The target was large ribosomal subunit protein bL17c. Its binding site lay mostly on beta strands, where hydrophobic side chains sat among charged ones, with helices and a loop also contributing.

Target sequence: MRHGNGLRKLNRTSEHRQAMLRNMMNSLITHEAIKTTLPKAKELRRVVEPMITLAKQSTVANRRLAFARLRDQDSVKKLFDELGPRYKTRPGGYTRILKMGFRVGDNAPMAFVELVDRPEPVAAAAVEEKTAS

Starting nanobody sequence: AVQLQASGGGFVQPGGSLRLSCAASGFIMILNIMGWFRQAPGKEREFVSYIRLPSGTTYYEDSVKGRFTISRDNSKNTVYLQMNSLRAEDTATYYCAAFYDYDPIDVVRIYWGQGTQVTVSS

Co-folded model of the target and the binder:
Amino acid sequence: MRHGNGLRKLNRTSEHRQAMLRNMMNSLITHEAIKTTLPKAKELRRVVEPMITLAKQSTVANRRLAFARLRDQDSVKKLFDELGPRYKTRPGGYTRILKMGFRVGDNAPMAFVELVDRPEPVAAAAVEEKTAS
Amino acid sequence: AVQLQASGGGFVQPGGSLRLSCAASGFIMILNIMGWFRQAPGKEREFVSYIRLPSGTTYYEDSVKGRFTISRDNSKNTVYLQMNSLRAEDTATYYCAAFYDYDPIDVVRIYWGQGTQVTVSS
Repeated sequence: MRHGNGLRKLNRTSEHRQAMLRNMMNSLITHEAIKTTLPKAKELRRVVEPMITLAKQSTVANRRLAFARLRDQDSVKKLFDELGPRYKTRPGGYTRILKMGFRVGDNAPMAFVELVDRPEPVAAAAVEEKTAS
Repeated sequence: AVQLQASGGGFVQPGGSLRLSCAASGFIMILNIMGWFRQAPGKEREFVSYIRLPSGTTYYEDSVKGRFTISRDNSKNTVYLQMNSLRAEDTATYYCAAFYDYDPIDVVRIYWGQGTQVTVSS
């Protein structure tokens, strides 16, 4: 239980921010590359990398802890079945933040977040046929 | 299969120039962004420059503005990075990347080429 610094008047903003971070974690686990603002990308990295570290040990207790954070069974399944094993020997740094300029309108700094060392999809079938676009 | 082939790296003295090129093939859809990223040993891969292929609009990391120029050929399947006034801190493996923006807004597809080494040393 990680309840530091409960400030008396932050509940609604904190709950909204936590839901946003949970949604971004689930999206990154599912799609492995997403776009967001740069500040949100940095926050996402801080919360998702511990989840990947947790997934390196596929125990019932760890899966339950991950579900408490992610609230999505498909994300937990992928986290433990694919991402944990993928990064088992990597000491950290499972994500890469790519600064991508500024959004039109509000000039927000934008970023892509991707998981590092993504495996190639079933690439053998693609070798037979190449088309110029 | 999507392929990105980067070339033009090399060994150069400080103040020198290199031109990188990246050719994209195997894409069924028109790419909307191509760009260059670099990674020094022990560092994270960082943005250098990209170009929006339909419009030609360019973007640069602050540390390379005025020194590097990204451009494309008329076919829009090859991009170039002209690197002038090179410094030791520009030493890195340079990666070409291509991007699709999917619907919904938050999901992207990133394709990485093989790296090409740029070494700037006196």

Residues are numbered sequentially along each chain, not by an antibody scheme. The binder's CDR3 paired its backbone with target A33 and K35 and covered target F112, while its CDR2 and framework met the strand carrying target L98 and M100. Every structure and outcome here was computed rather than measured. Each candidate was built on and compared with the baseline, the best design up to that point.

The first swap, Y50V, replaced a CDR2 tyrosine that lay against target M100 and hydrogen-bonded to its backbone. Introduced into the binder, it lowered predicted affinity. No reliable complex emerged. Valine is short and has no hydroxyl, so it probably could not reproduce either interaction.

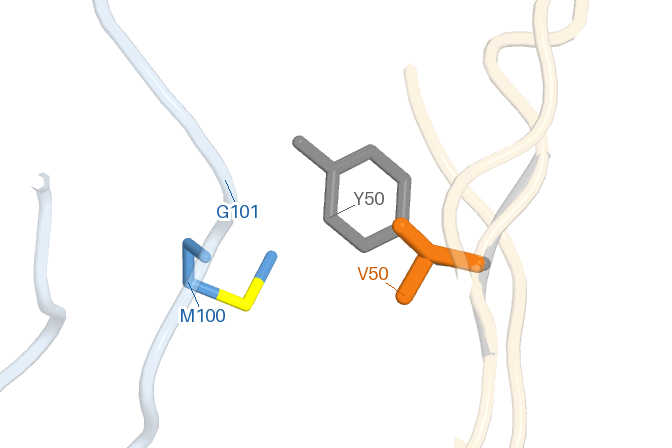
Y50V laid onto the earlier pose, with the old side chain gray, the new one orange, and target M100 and G101 blue. Each close-up shows one of several predicted models, with close polar atoms joined by dashes; only those that persist from model to model count as bonds in the text.

F99I changed a CDR3 phenylalanine that touched target M100 and F112. Predicted affinity improved greatly, and this candidate became the baseline. The binder shifted its pose, with the isoleucine contacting only F112. A more compact hydrophobic group may have let the surfaces settle together better.

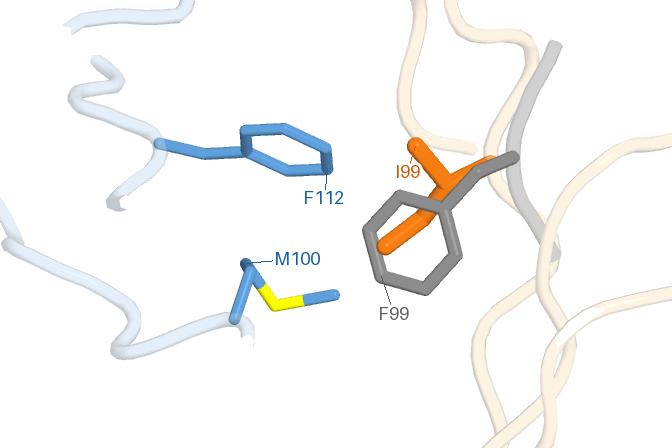
F99I beside target M100 and F112.

Y50N/D106Y altered both the tyrosine at target M100 and a CDR3 aspartate that rested on target K35, hydrogen-bonded backbone to backbone. Under these swaps, modelled binding was far worse. The binder could not be placed with confidence, and neither swap could be blamed alone.

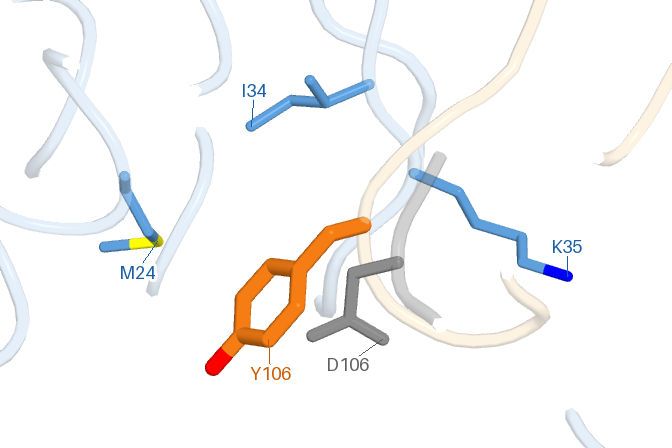
D106Y near target M24, I34 and K35.

D101E lengthened a CDR3 acid that touched target K35 and formed a salt bridge with it. Against the baseline, it was predicted to make a better binder, and it was carried forward. Glutamate kept the bridge and also reached target F112, suggesting that its extra methylene positioned the charge more comfortably.

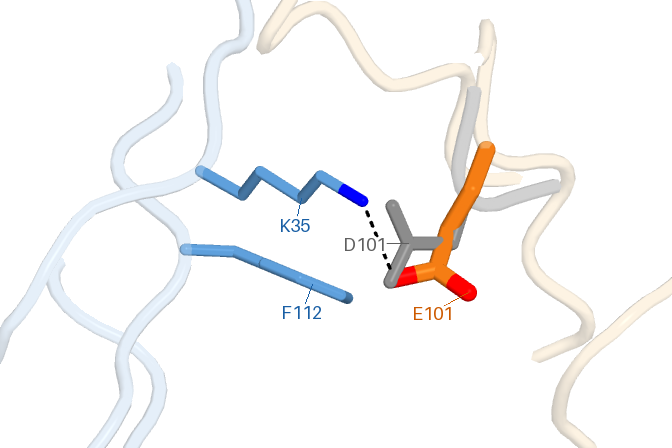
D101E with target K35 and F112.

D106R/V108L changed the CDR3 residues whose backbones paired with target K35 and A33; the valine also nestled against target A33, I34 and F112. The pair was a large loss for predicted binding. Both backbone bonds disappeared and the new residues only grazed the target, although binder F47 gained a backbone bond to target K99. Added bulk, or a positive charge near K35, may have disrupted the pairing.

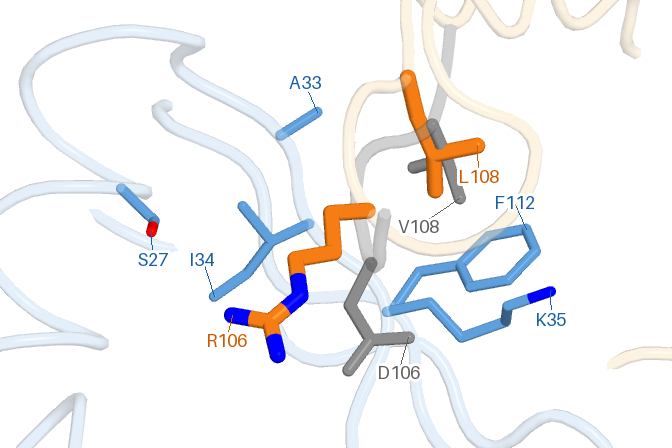
D106R/V108L among target S27, A33, I34, K35 and F112.

I99L exchanged the CDR3 isoleucine on target F112 for its isomer. Once introduced, it severely compromised computed affinity. Leucine still touched F112, and binder Y111 gained a hydrogen bond to target E128, so the contacts did not explain the drop. Isoleucine's branching close to the backbone may have suited the space better.

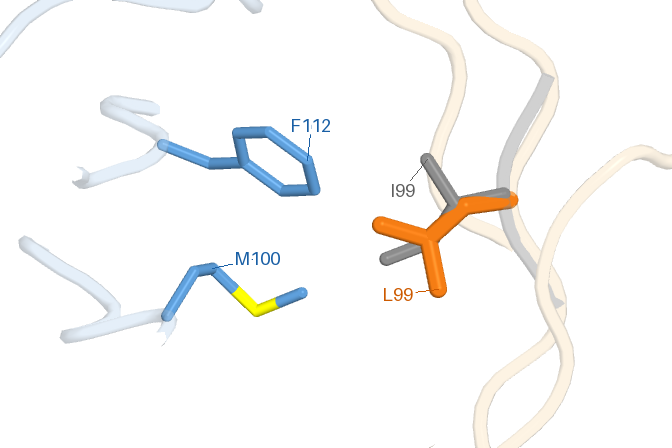
I99L beside target M100 and F112.

Y50E/D106T put an acid in place of the tyrosine on target M100 and removed the acid beside target K35. The prediction was a steep decline from the baseline. There was no trustworthy pose to inspect, though a charge against methionine's nonpolar side chain could have contributed.

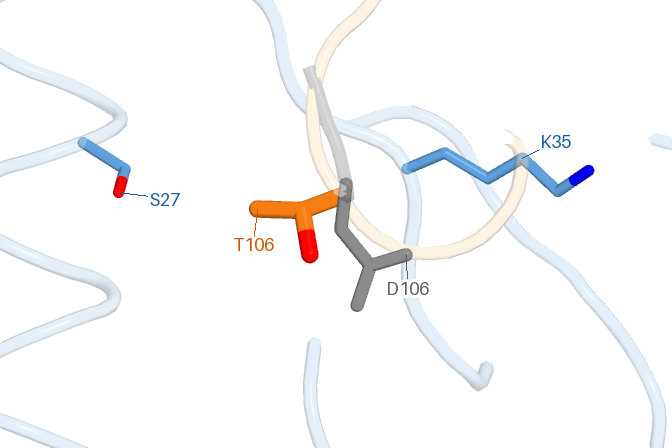
D106T near target S27 and K35.

V108A trimmed the CDR3 valine lying against target A33, I34 and F112. With this swap, predicted binding was worse. Alanine kept those neighbors and the backbone bond to A33, but presumably filled the space between them less completely.

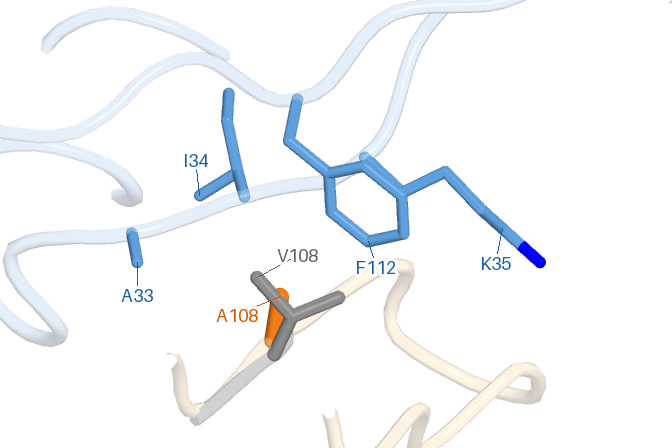
V108A among target A33, I34, K35 and F112.

D103P/P104G replaced a CDR3 aspartate salt-bridged to target K35 and an adjacent proline with no lasting target contact. The candidate was predicted to bind better than the baseline and took its place. Neither new residue touched the target consistently, but binder I110 gained a backbone hydrogen bond with target R118. Moving the rigid proline and adding a flexible glycine may have reshaped the loop enough to outweigh the lost bridge.

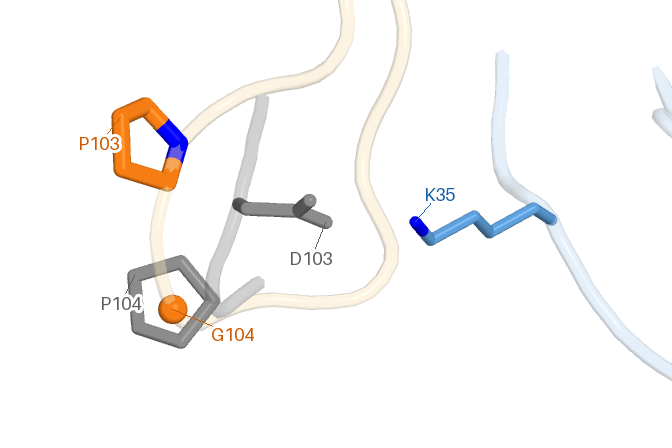
D103P/P104G with target K35.

E101V/D106K removed two CDR3 acids at target K35, the first salt-bridged to it and the second paired with its backbone. This was a heavy loss for modelled binding. In a shifted pose, the valine touched K35 without a bridge, while the lysine kept the backbone bond but sat near target K40. Lost attraction and new repulsion plausibly both played a part.

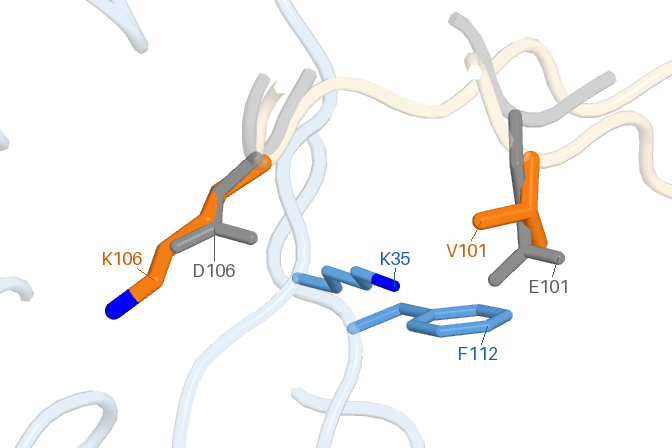
E101V/D106K near target K35 and F112.

I99T placed a polar residue where the CDR3 isoleucine met target F112. In the binder, it gave a much lower predicted affinity, and no dependable pose was found. Threonine shares isoleucine's branching but is smaller and carries a hydroxyl. Taken with leucine and phenylalanine, it suggested that both shape and hydrophobicity mattered here.

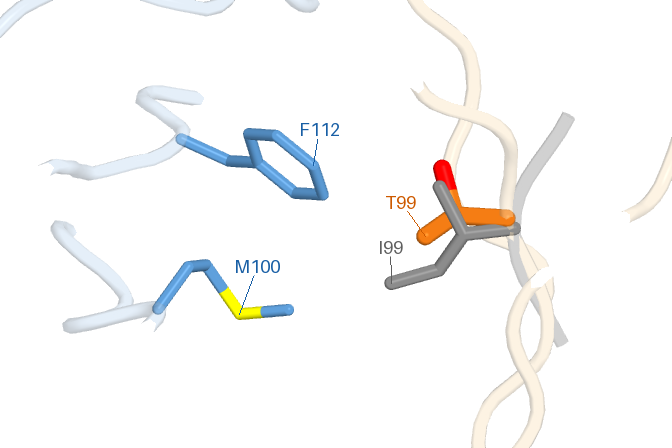
I99T laid onto the earlier pose, beside target M100 and F112.

Y50F/I110V removed the tyrosine's hydroxyl at target M100 and shortened a CDR3 isoleucine that touched target F112 and E114 and had the backbone bond with R118. Computed affinity declined from the baseline. Phenylalanine stayed on M100, valine touched target L98 and E114, and both hydrogen bonds were gone. Binder F37 also left M100, while binder Y59 and E101 picked up target G101 and F112, respectively. The missing bonds were a plausible cause, though the swaps were not tested separately.

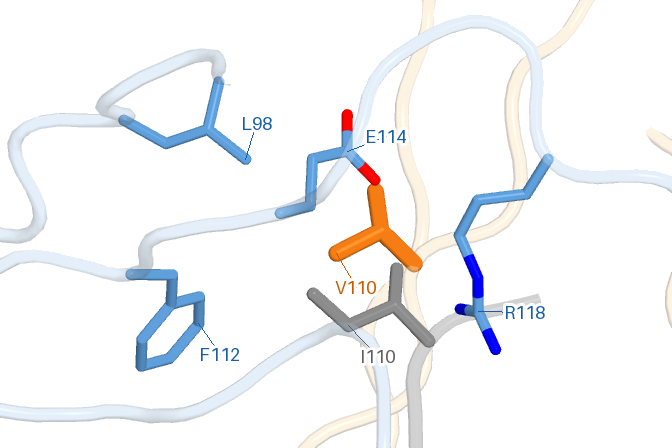
I110V among target L98, F112, E114 and R118.

Y50Q put a flexible amide in place of the CDR2 ring at target M100. Under this swap, binding was predicted to be worse. Glutamine still touched M100 but made no hydrogen bond to its backbone, suggesting that a polar group also needed tyrosine's reach and rigidity.

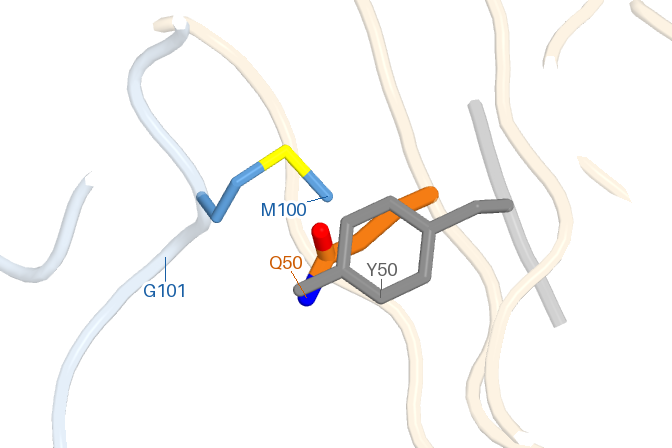
Y50Q beside target M100 and G101.

V108A was tried again on the newer baseline, where the valine contacted target A33, I34, K35 and F112. It was predicted to leave a poorer binder. Alanine held the backbone bond to A33 but packed only against F112. Binder I110 lost its bond with target R118, although binder E101 gained contact with F112. On both baselines, valine's extra bulk appeared useful.

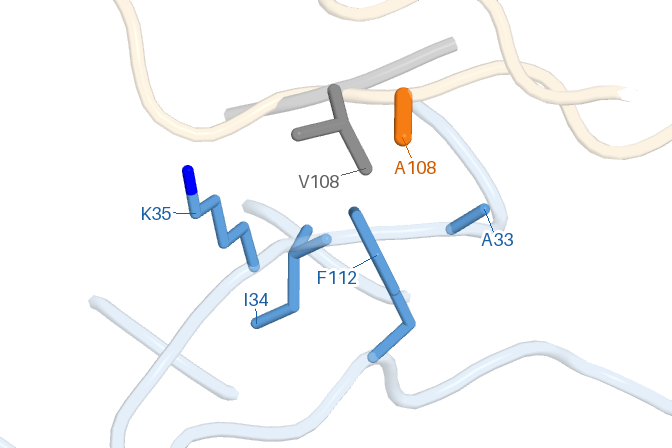
V108A with target A33, I34, K35 and F112.

E101G/I110F removed the side chain bridging to target K35 and enlarged the one against target F112 and E114. The combination was a major loss for predicted binding and yielded no reliable structure. The missing charge, a looser loop or crowding by the ring could each have been responsible.

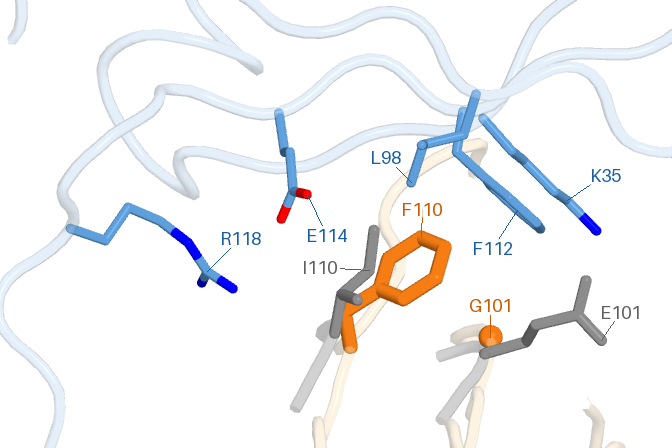
E101G/I110F near target K35, L98, F112, E114 and R118.

I110R brought a positive charge to the CDR3 position touching target F112 and E114. Its introduction sharply reduced modelled affinity. Arginine formed a salt bridge with E114, but lost the F112 contact and the bond with target R118. The pose moved, with binder F37 leaving target M100 and binder E44 trading its bridge to target R45 for one to target R90. The new charge pair apparently could not repay the lost packing.

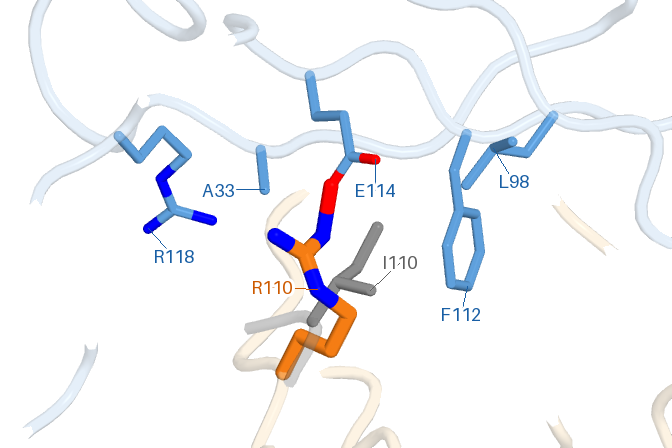
I110R among target A33, L98, F112, E114 and R118.

I110H set a polar ring in the same place by target F112 and E114. Predicted affinity fell far below the baseline. Histidine touched both, reached target L98 and hydrogen-bonded to E114, but the backbone bond with target R118 was absent. As with arginine, engaging E114 seemed a poor substitute for isoleucine's nonpolar fit.

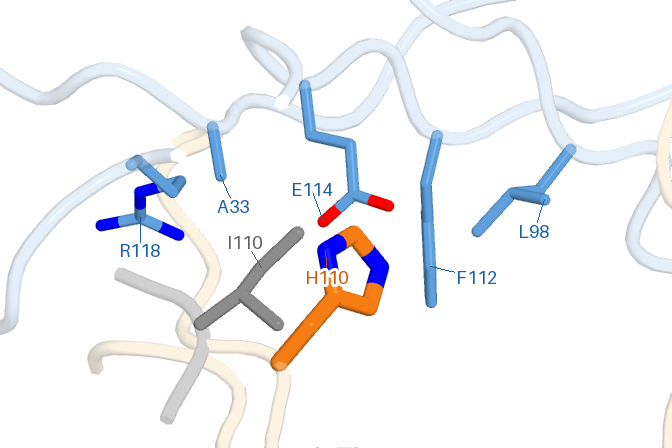
I110H among target A33, L98, F112, E114 and R118.

E101H replaced the CDR3 glutamate salt-bridged to target K35. With histidine there, computed binding was worse. The ring only brushed target K35 and F112, and binder V108 lost its contact with K35. A mostly neutral side chain probably could not hold the lysine as an acid did.

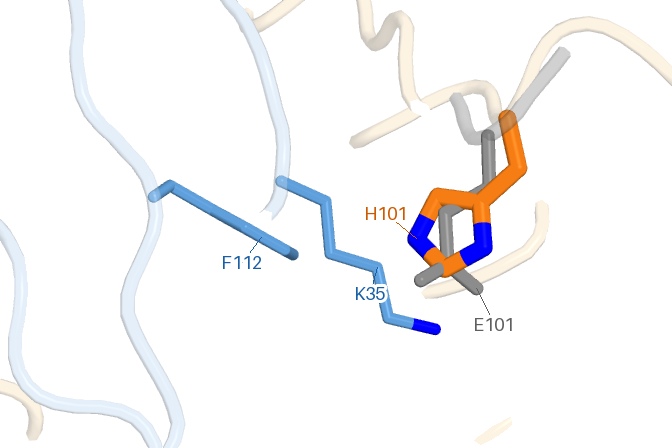
E101H beside target K35 and F112.

The best design overall carried F99I/D101E/D103P/P104G. It was predicted to bind far better than the start, with a confidently modelled interface.

Its sequence: AVQLQASGGGFVQPGGSLRLSCAASGFIMILNIMGWFRQAPGKEREFVSYIRLPSGTTYYEDSVKGRFTISRDNSKNTVYLQMNSLRAEDTATYYCAAIYEYPGIDVVRIYWGQGTQVTVSS

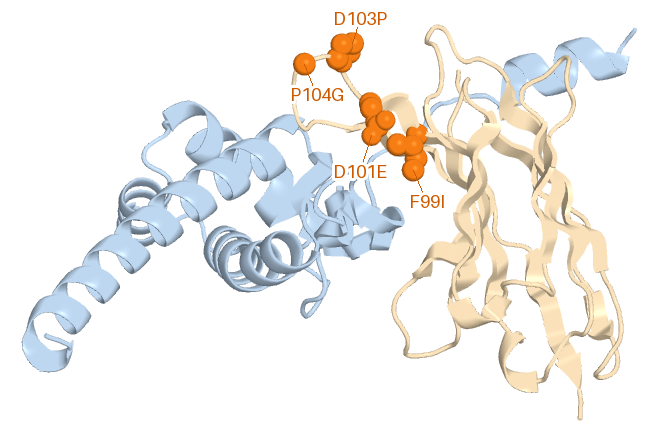
The whole final complex, with the target pale blue, the binder pale orange and the side chains that differ from the start as orange spheres.

The predictions favored a binder whose CDR3 paired its backbone with target K35 and A33 through D106 and V108, and surrounded target F112 with the beta-branched hydrophobic residues I99, V108 and I110. They preferred glutamate at binder position 101 to meet target K35, and tyrosine at 50 to both cover target M100 and bond to its backbone. Proline and glycine at binder 103 and 104 helped as a pair, perhaps through loop shape. Framework F37 and W112 covered target L98, though neither was varied.

The changes to avoid, by the same predictions, were replacing binder Y50, shrinking V108, putting leucine, threonine or phenylalanine at 99, and placing large polar residues at 110. Removing the acid at binder 101 or 106 also fared poorly, although 106 was only ever changed alongside another position.